# Designing a minibinder for an Omp28-related protein

How can a small protein cover greasy side chains and satisfy exposed backbone at the same time? This site offers both: hydrophobic patches that reward close packing, and polar groups that need new hydrogen-bond partners when water is pushed aside. The target is an Omp28-related outer membrane protein from Alistipes putredinis, and the binder has 75 residues.

Target sequence: MPTWNYDFRTVFESVGTGGITATSIRNQIKSAMEEYPAVCGVKAESELDGQTAKIRATVRFQQAGNYKIACVLTENDIQKTNNETLPVFNHVLRAALTNMEGDPIAPAVAEAGERSFDFEVSLNNGWDSQNCEFVIYVFKEEEDAAFIVNNGAVCPVGGKVDYKYESVE

Starting binder: MEKFKNPILLIFSPNKSELKAIKLISENKEDLPIELPPSDDPEEMQKTINEFVKQLKDIVKDLNGSLIVISFLKR

All structures and effects here are computed predictions, untested by experiment. Each step edits the running best, and its edits are carried forward only if they improve on it. Edits come in groups and the modelled pose moves each time, so explanations are inferences.

## The outer loops and the middle strand

Step 1. What follows from K23N, I34V, Q46E and L63M? The binder's K23, I34 and Q46 touch target A32, T10 and F89, respectively, and its L63 lies against target R26, I29, K30 and M33.

Result: Predicted stability is about the same. E46 still meets target F89, but N23 only grazes Q28, V34 has no steady partner, and M63 retains just R26 and I29. The lost contacts may contribute little.

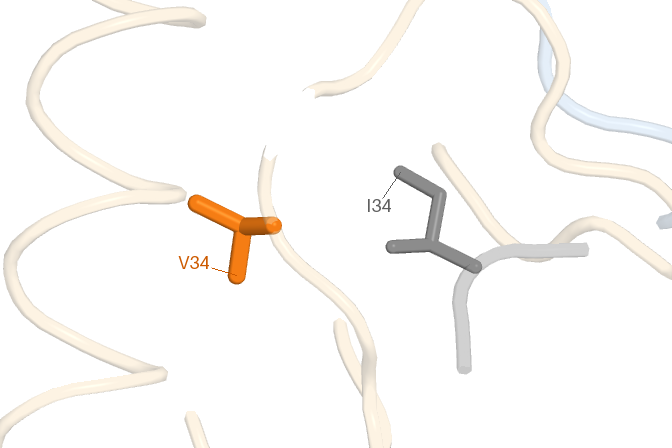
The I34V site, with no target residue near enough to draw; in close-ups, old side chains are gray, new ones orange and target residues blue. The close-ups each come from a single predicted structure, whose polar contacts are dashed; the text goes by what most predictions agree on, which may be fewer bonds.

Step 2. What do A21L and E35R do? Binder A21 rests on target F8, while binder E35 pairs backbone to backbone with target V11.

Result: The complex is predicted to be about as stable as before. L21 brushes target T10 to F12, and R35 gives up the pairing and skims S14 and G16. New packing elsewhere, on target I20 and A22, may compensate.

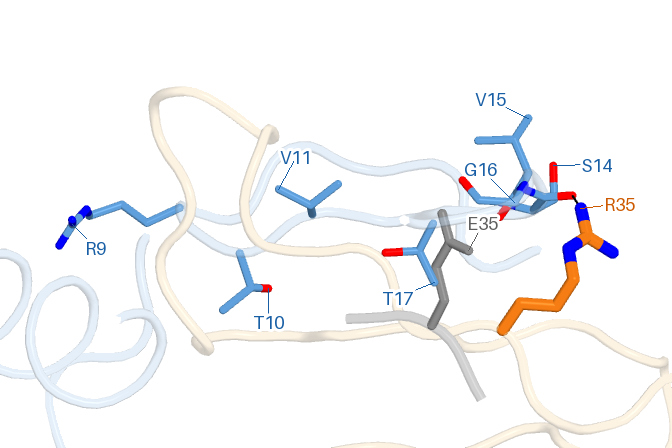
E35R beside target V11, S14 and G16.

Step 3. How do E27N and L32K fare? In the binder, E27 has no steady partner and L32 leans on target Q28.

Result: No real change in stability is predicted. N27 lightly meets target Y36 and I148, and K32 drifts toward V11 and F12, suggesting a loosely held loop.

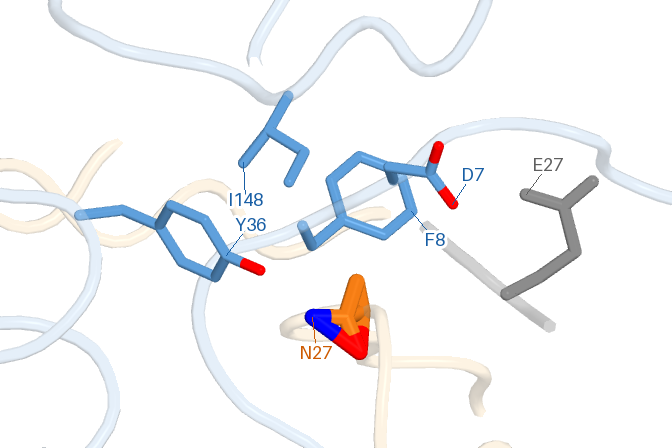
E27N with target Y36 and I148.

Step 4. And E18S with S26K? Binder E18 grazes target R9, and S26 skims target A146, F147 and I148.

Result: Predicted stability holds level. S18 has no lasting contact, while K26 forms a salt bridge with target E35. An exposed ion pair competes with water, which may limit its value.

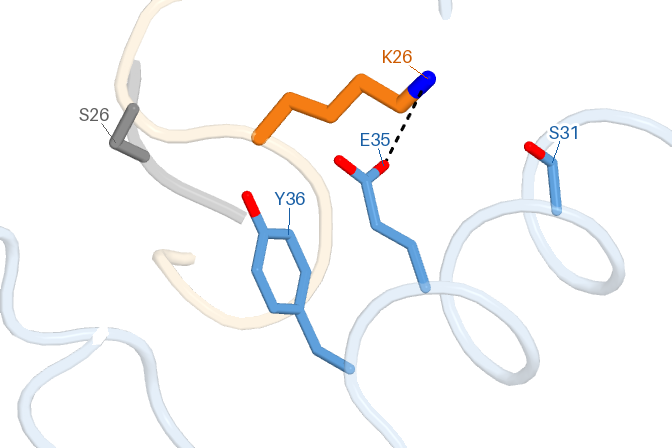
S26K with target S31, E35 and Y36.

## The flanking strands and the helix

Step 5. What happens with N6I, L9Q, D62E and R75E? Binder N6 touches target M33 and hydrogen-bonds to the backbone of A38. Binder L9 sits on target Y137 and V149, D62 pairs with target R26, and R75 touches target K80.

Result: The set is predicted to destabilize the complex. I6 packs on target M33 and A38 without the hydrogen bond, and Q9 loses Y137. E62 keeps the salt bridge, while E75 hardly reaches K80. Removing a polar anchor and making a greasy contact polar are both plausible costs.

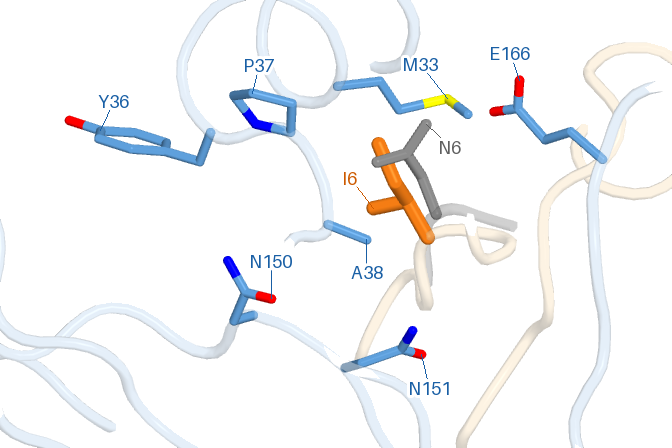
N6I near target M33, A38 and N150.

Step 6. What of S71V and F72I, in the binder's last strand? S71 makes backbone hydrogen bonds with target H91 and L93, and F72 covers target L93 and M100.

Result: This pair is predicted to stabilize the complex, and it enters the running best. V71 keeps the backbone bonds, while I72 touches only target L93. Added contact cannot explain the gain, but both new residues are beta-branched and favor an extended backbone, which may prepare the strand for pairing.

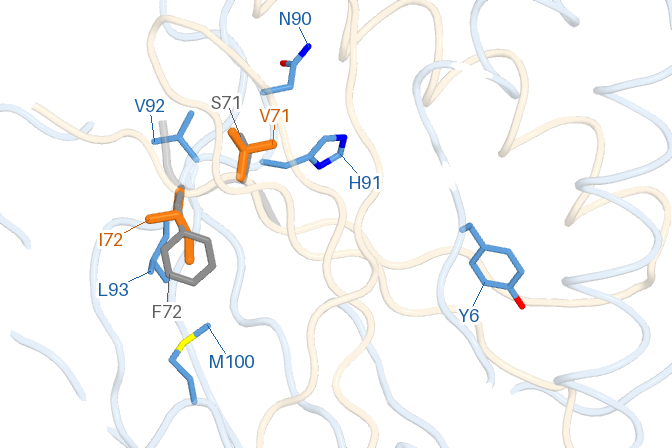
S71V and F72I alongside target H91, L93 and M100.

Step 7. Where do K29S, E35R, E43M and I70V lead? Binder K29 and E35 have no steady partners in the present pose. E43 lies on target L86, P87 and F89, and I70 nests among target V72, T74, L93 and V135.

Result: Stability is predicted to stay much as it is. S29 and R35 remain free, M43 keeps the same neighbors, and V70 loses only target V72. The pocket seems to accept a smaller beta-branched residue, though new packing by binder I11 and L24 may help.

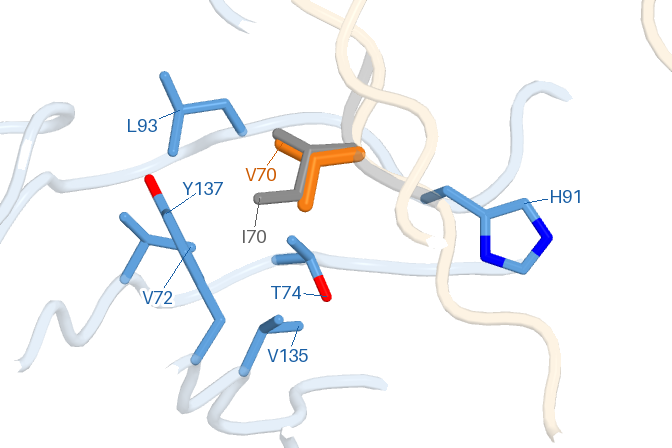
I70V among target V72, T74, L93 and V135.

Step 8. How about L24K and I70L? Binder L24 now rests on target Y137 and F139, and I70 fills the pocket just described.

Result: Together they are predicted to destabilize the complex. K24 leaves the aromatic rings, L70 retains only target L93, and binder K3 loses a salt bridge to target E166. Leucine branches farther from the backbone than isoleucine or valine and may fit poorly, though the new charge at 24 could also be responsible.

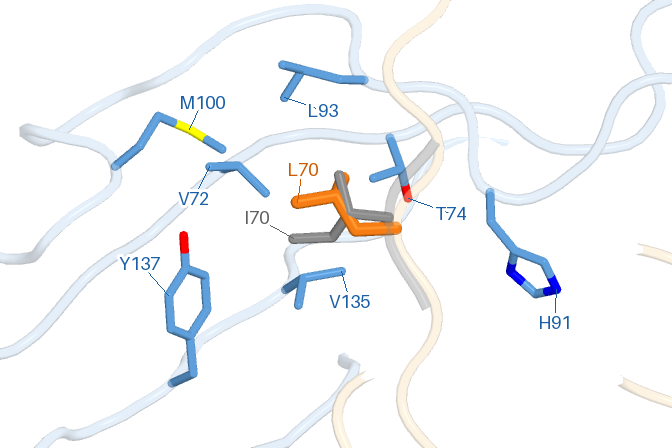
I70L with target V72, T74, L93 and V135.

Step 9. What comes of L9E and Q46M? Binder L9 packs against target Y137 and V149, and Q46 against target F89.

Result: The prediction is a less stable complex. M46 adds a contact with target N90, but E9 loses V149, and the binder's K3 salt bridge again disappears. A carboxylate on a hydrophobic patch sheds water without gaining a countercharge, a likely penalty.

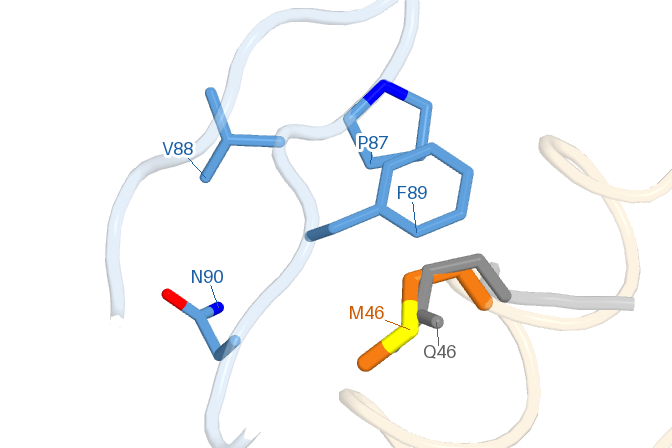
Q46M beside target F89 and N90.

Step 10. What is the effect of E43D and V69T? Binder E43 lies along target L86, P87 and F89, and V69 touches target H91.

Result: These edits are predicted to destabilize the complex. D43 gains a salt bridge to target K80 but loses F89, while T69 still meets H91. Aspartate is short and a poor helix former, and threonine adds polarity at a packing site; either could outweigh the ion pair.

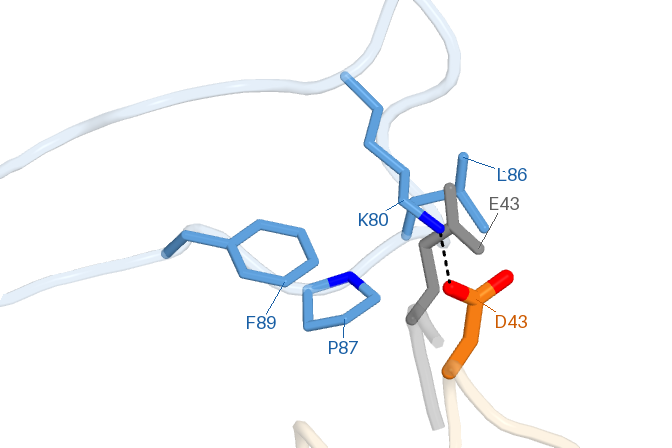
E43D with target K80, L86, P87 and F89.

Step 11. What do L36I and Q46S bring? Binder L36 contacts target F12, and Q46 contacts target F89.

Result: Predicted stability is essentially unchanged. I36 loses its partner, while S46 keeps target F89 and hydrogen-bonds to the backbone of P87. Loss and gain may cancel.

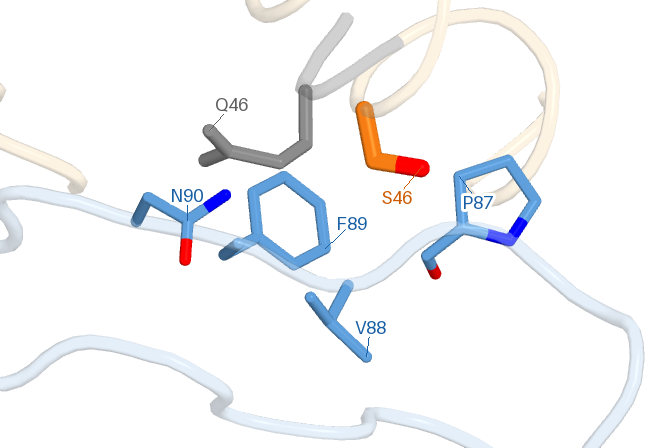
Q46S near target P87 and F89.

## The loops and their neighbors

Step 12. How does the binder take E30D and P33H? Its E30 only brushes target M1, and its P33 target F8.

Result: The change is predicted to be roughly neutral. Neither new residue finds a steady partner, and there was probably little to lose.

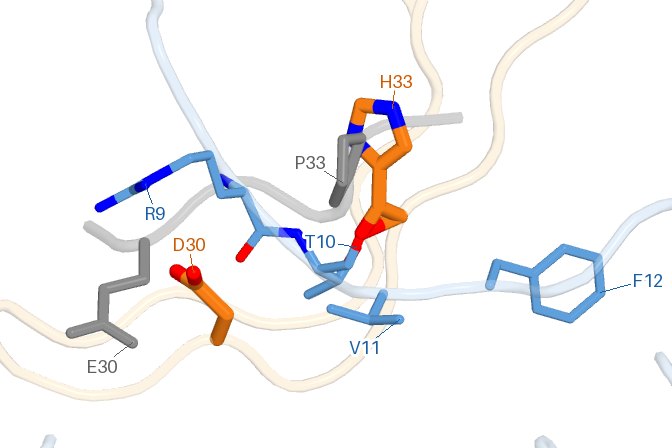
The P33H and E30D edits, with target R9 to F12.

Step 13. What about E2L and I34F? Binder E2 packs on target Y165 and bonds through its backbone to target Q62, while I34 currently has no firm contact.

Result: Again, predicted stability stays about level. L2 preserves both interactions, as suits a position working partly through its backbone. F34 reaches target I20 and I25, and the contacts do not explain why that brings no gain.

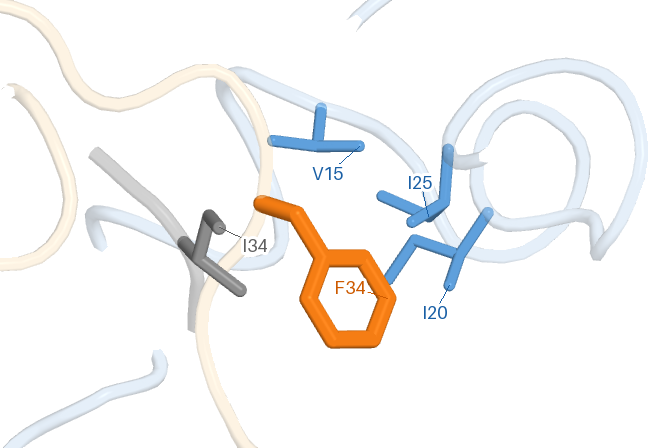
I34F with target V15, I20 and I25.

Step 14. What follows from E27K and E30A? Binder E27 grazes target F147, and E30 grazes target M1.

Result: The complex is predicted to be no more or less stable. Neither K27 nor A30 engages the target, so the altered charges probably face water.

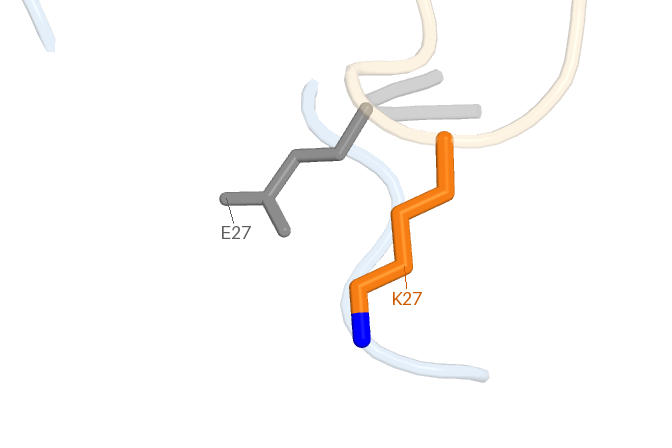
The E27K site, with no target residue close enough to appear.

Step 15. And L9E combined with V60I? Binder L9 covers target Y137 and V149, and V60 lightly touches target I29 and M33.

Result: This combination is predicted to destabilize the complex greatly. E9 stays against both target residues, and I60 only skims I29. Holding a charge against the hydrophobic patch may be especially costly. Every polar replacement of L9 so far accompanies a loss, though none is tested alone.

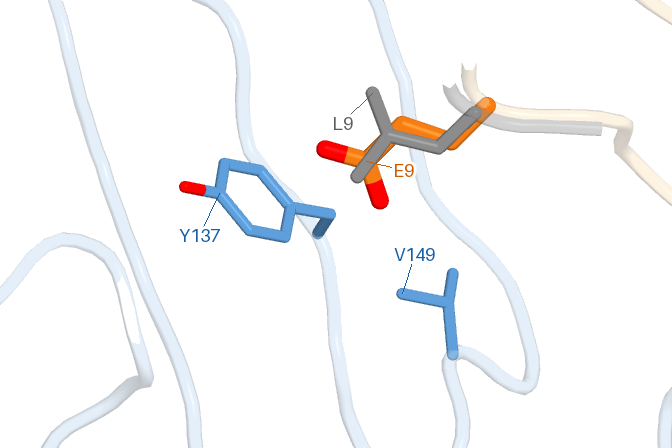
L9E against target Y137 and V149.

Step 16. What happens with L24M and K47N? Binder L24 lies on target Y137 and F139, and K47 on target P87.

Result: Little difference in stability is predicted. N47 keeps target P87, while M24 leaves the rings and brushes I148 and V149. The aromatic contact thus looks dispensable, which points toward the charge or I70L as the trouble in step 8.

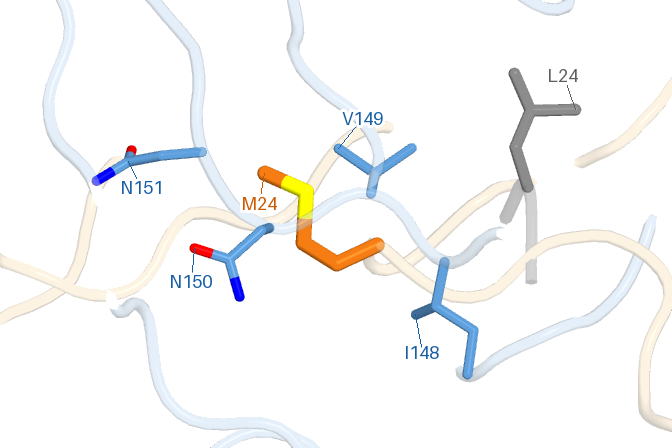
L24M near target I148 and V149.

## The N-terminal segment and its surroundings

Step 17. What do P7S and E27K do together? Binder P7 packs on target N150 and N151, and E27 just reaches target F147.

Result: They are predicted to stabilize the complex, and both join the running best. S7 hydrogen-bonds to target N151 and the backbone of G152, while K27 packs on A146 and forms a salt bridge with E143. Serine supplies a hydroxyl and a backbone NH that proline lacks. Since E27K brought no gain in step 14, P7S is the likelier driver, perhaps also placing the lysine within reach of its partner.

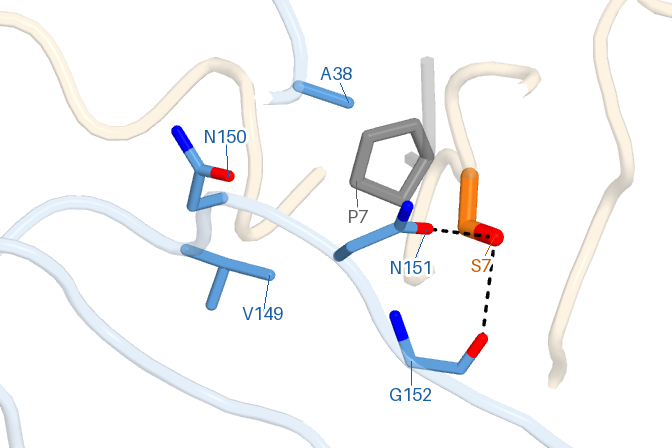
P7S beside target N150, N151 and G152.

Step 18. What comes of K5I, N6K, L32G and L56Q? Binder K5 makes backbone hydrogen bonds to target N151 and K164, and packs on K164. N6 touches target M33 and bonds to the A38 backbone. L32 grazes target Q28, and L56 skims target I25 and I29.

Result: The group is predicted to stabilize the complex and becomes the running best. I5 keeps the backbone bonds and adds packing on target Y165 and E166. K6 lies along target M33 and A38 and hydrogen-bonds to the backbones of Y36, V149 and N150. G32 is free, Q56 packs on target I25, and binder D62 loses its salt bridge to target R26. Lysine's greasy stem and donor tip may suit position 6, where isoleucine offered only packing, but no edit can be credited alone.

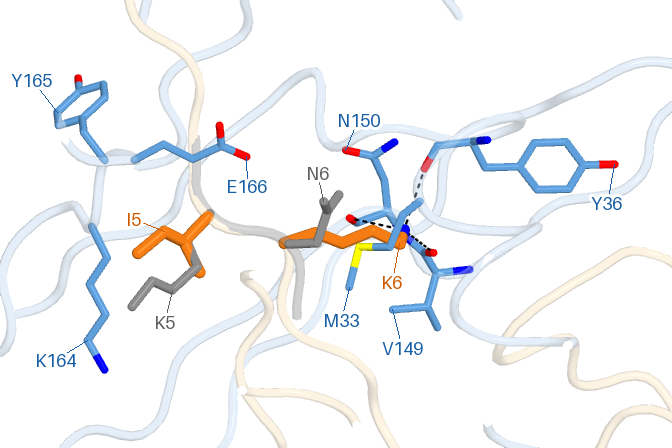
N6K and K5I with target M33, Y36, V149, N150 and K164 to E166.

## The whole interface

This design is the overall best, with a confidently modelled interface and a complex predicted to be far more stable than the starting one. It carries K5I, N6K, P7S, E27K, L32G, L56Q, S71V and F72I.

Final binder: MEKFIKSILLIFSPNKSELKAIKLISKNKEDGPIELPPSDDPEEMQKTINEFVKQQKDIVKDLNGSLIVIVILKR

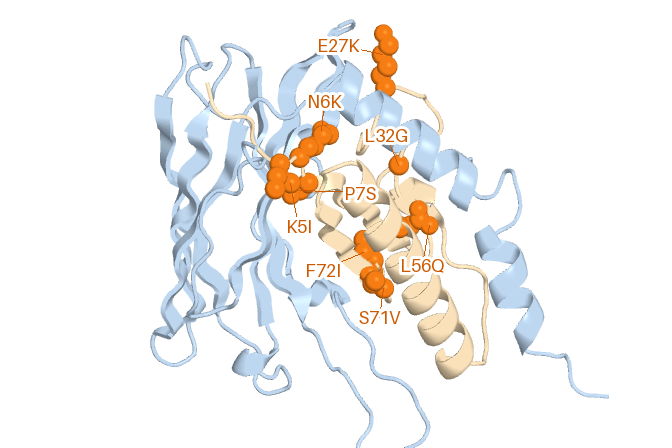
The final complex, with the target pale blue, the binder pale orange and the changed side chains as orange spheres.

What, then, does this target want? The predictions favor two main anchors. The first is the binder's N-terminal segment, with backbone bonds to target N151, K164 and E166. It suits a hydrophobic residue at 5, a long hydrogen-bond donor at 6, a small polar residue at 7 and leucine at 9, over target Y137 and V149. Binder F4 and I8, never varied, add hydrophobic packing.

The second is binder strand 68 to 72, paired with target H91 and L93. Here the predictions favor nonpolar, beta-branched residues: valine at 69 and 71, isoleucine or valine at 70, and isoleucine at 72. Nearby, a long side chain at binder 43 covers target L86 and P87, while on the far side binder K27 can reach target E143 and D144.

The predictions argue most consistently against polar or charged residues at binder position 9. With less certainty, they disfavor isoleucine at 6, lysine at 24, aspartate at 43, threonine at 69 and leucine at 70. Loose loop positions tolerate many edits but offer little, and a new salt bridge is no guarantee of better predicted stability.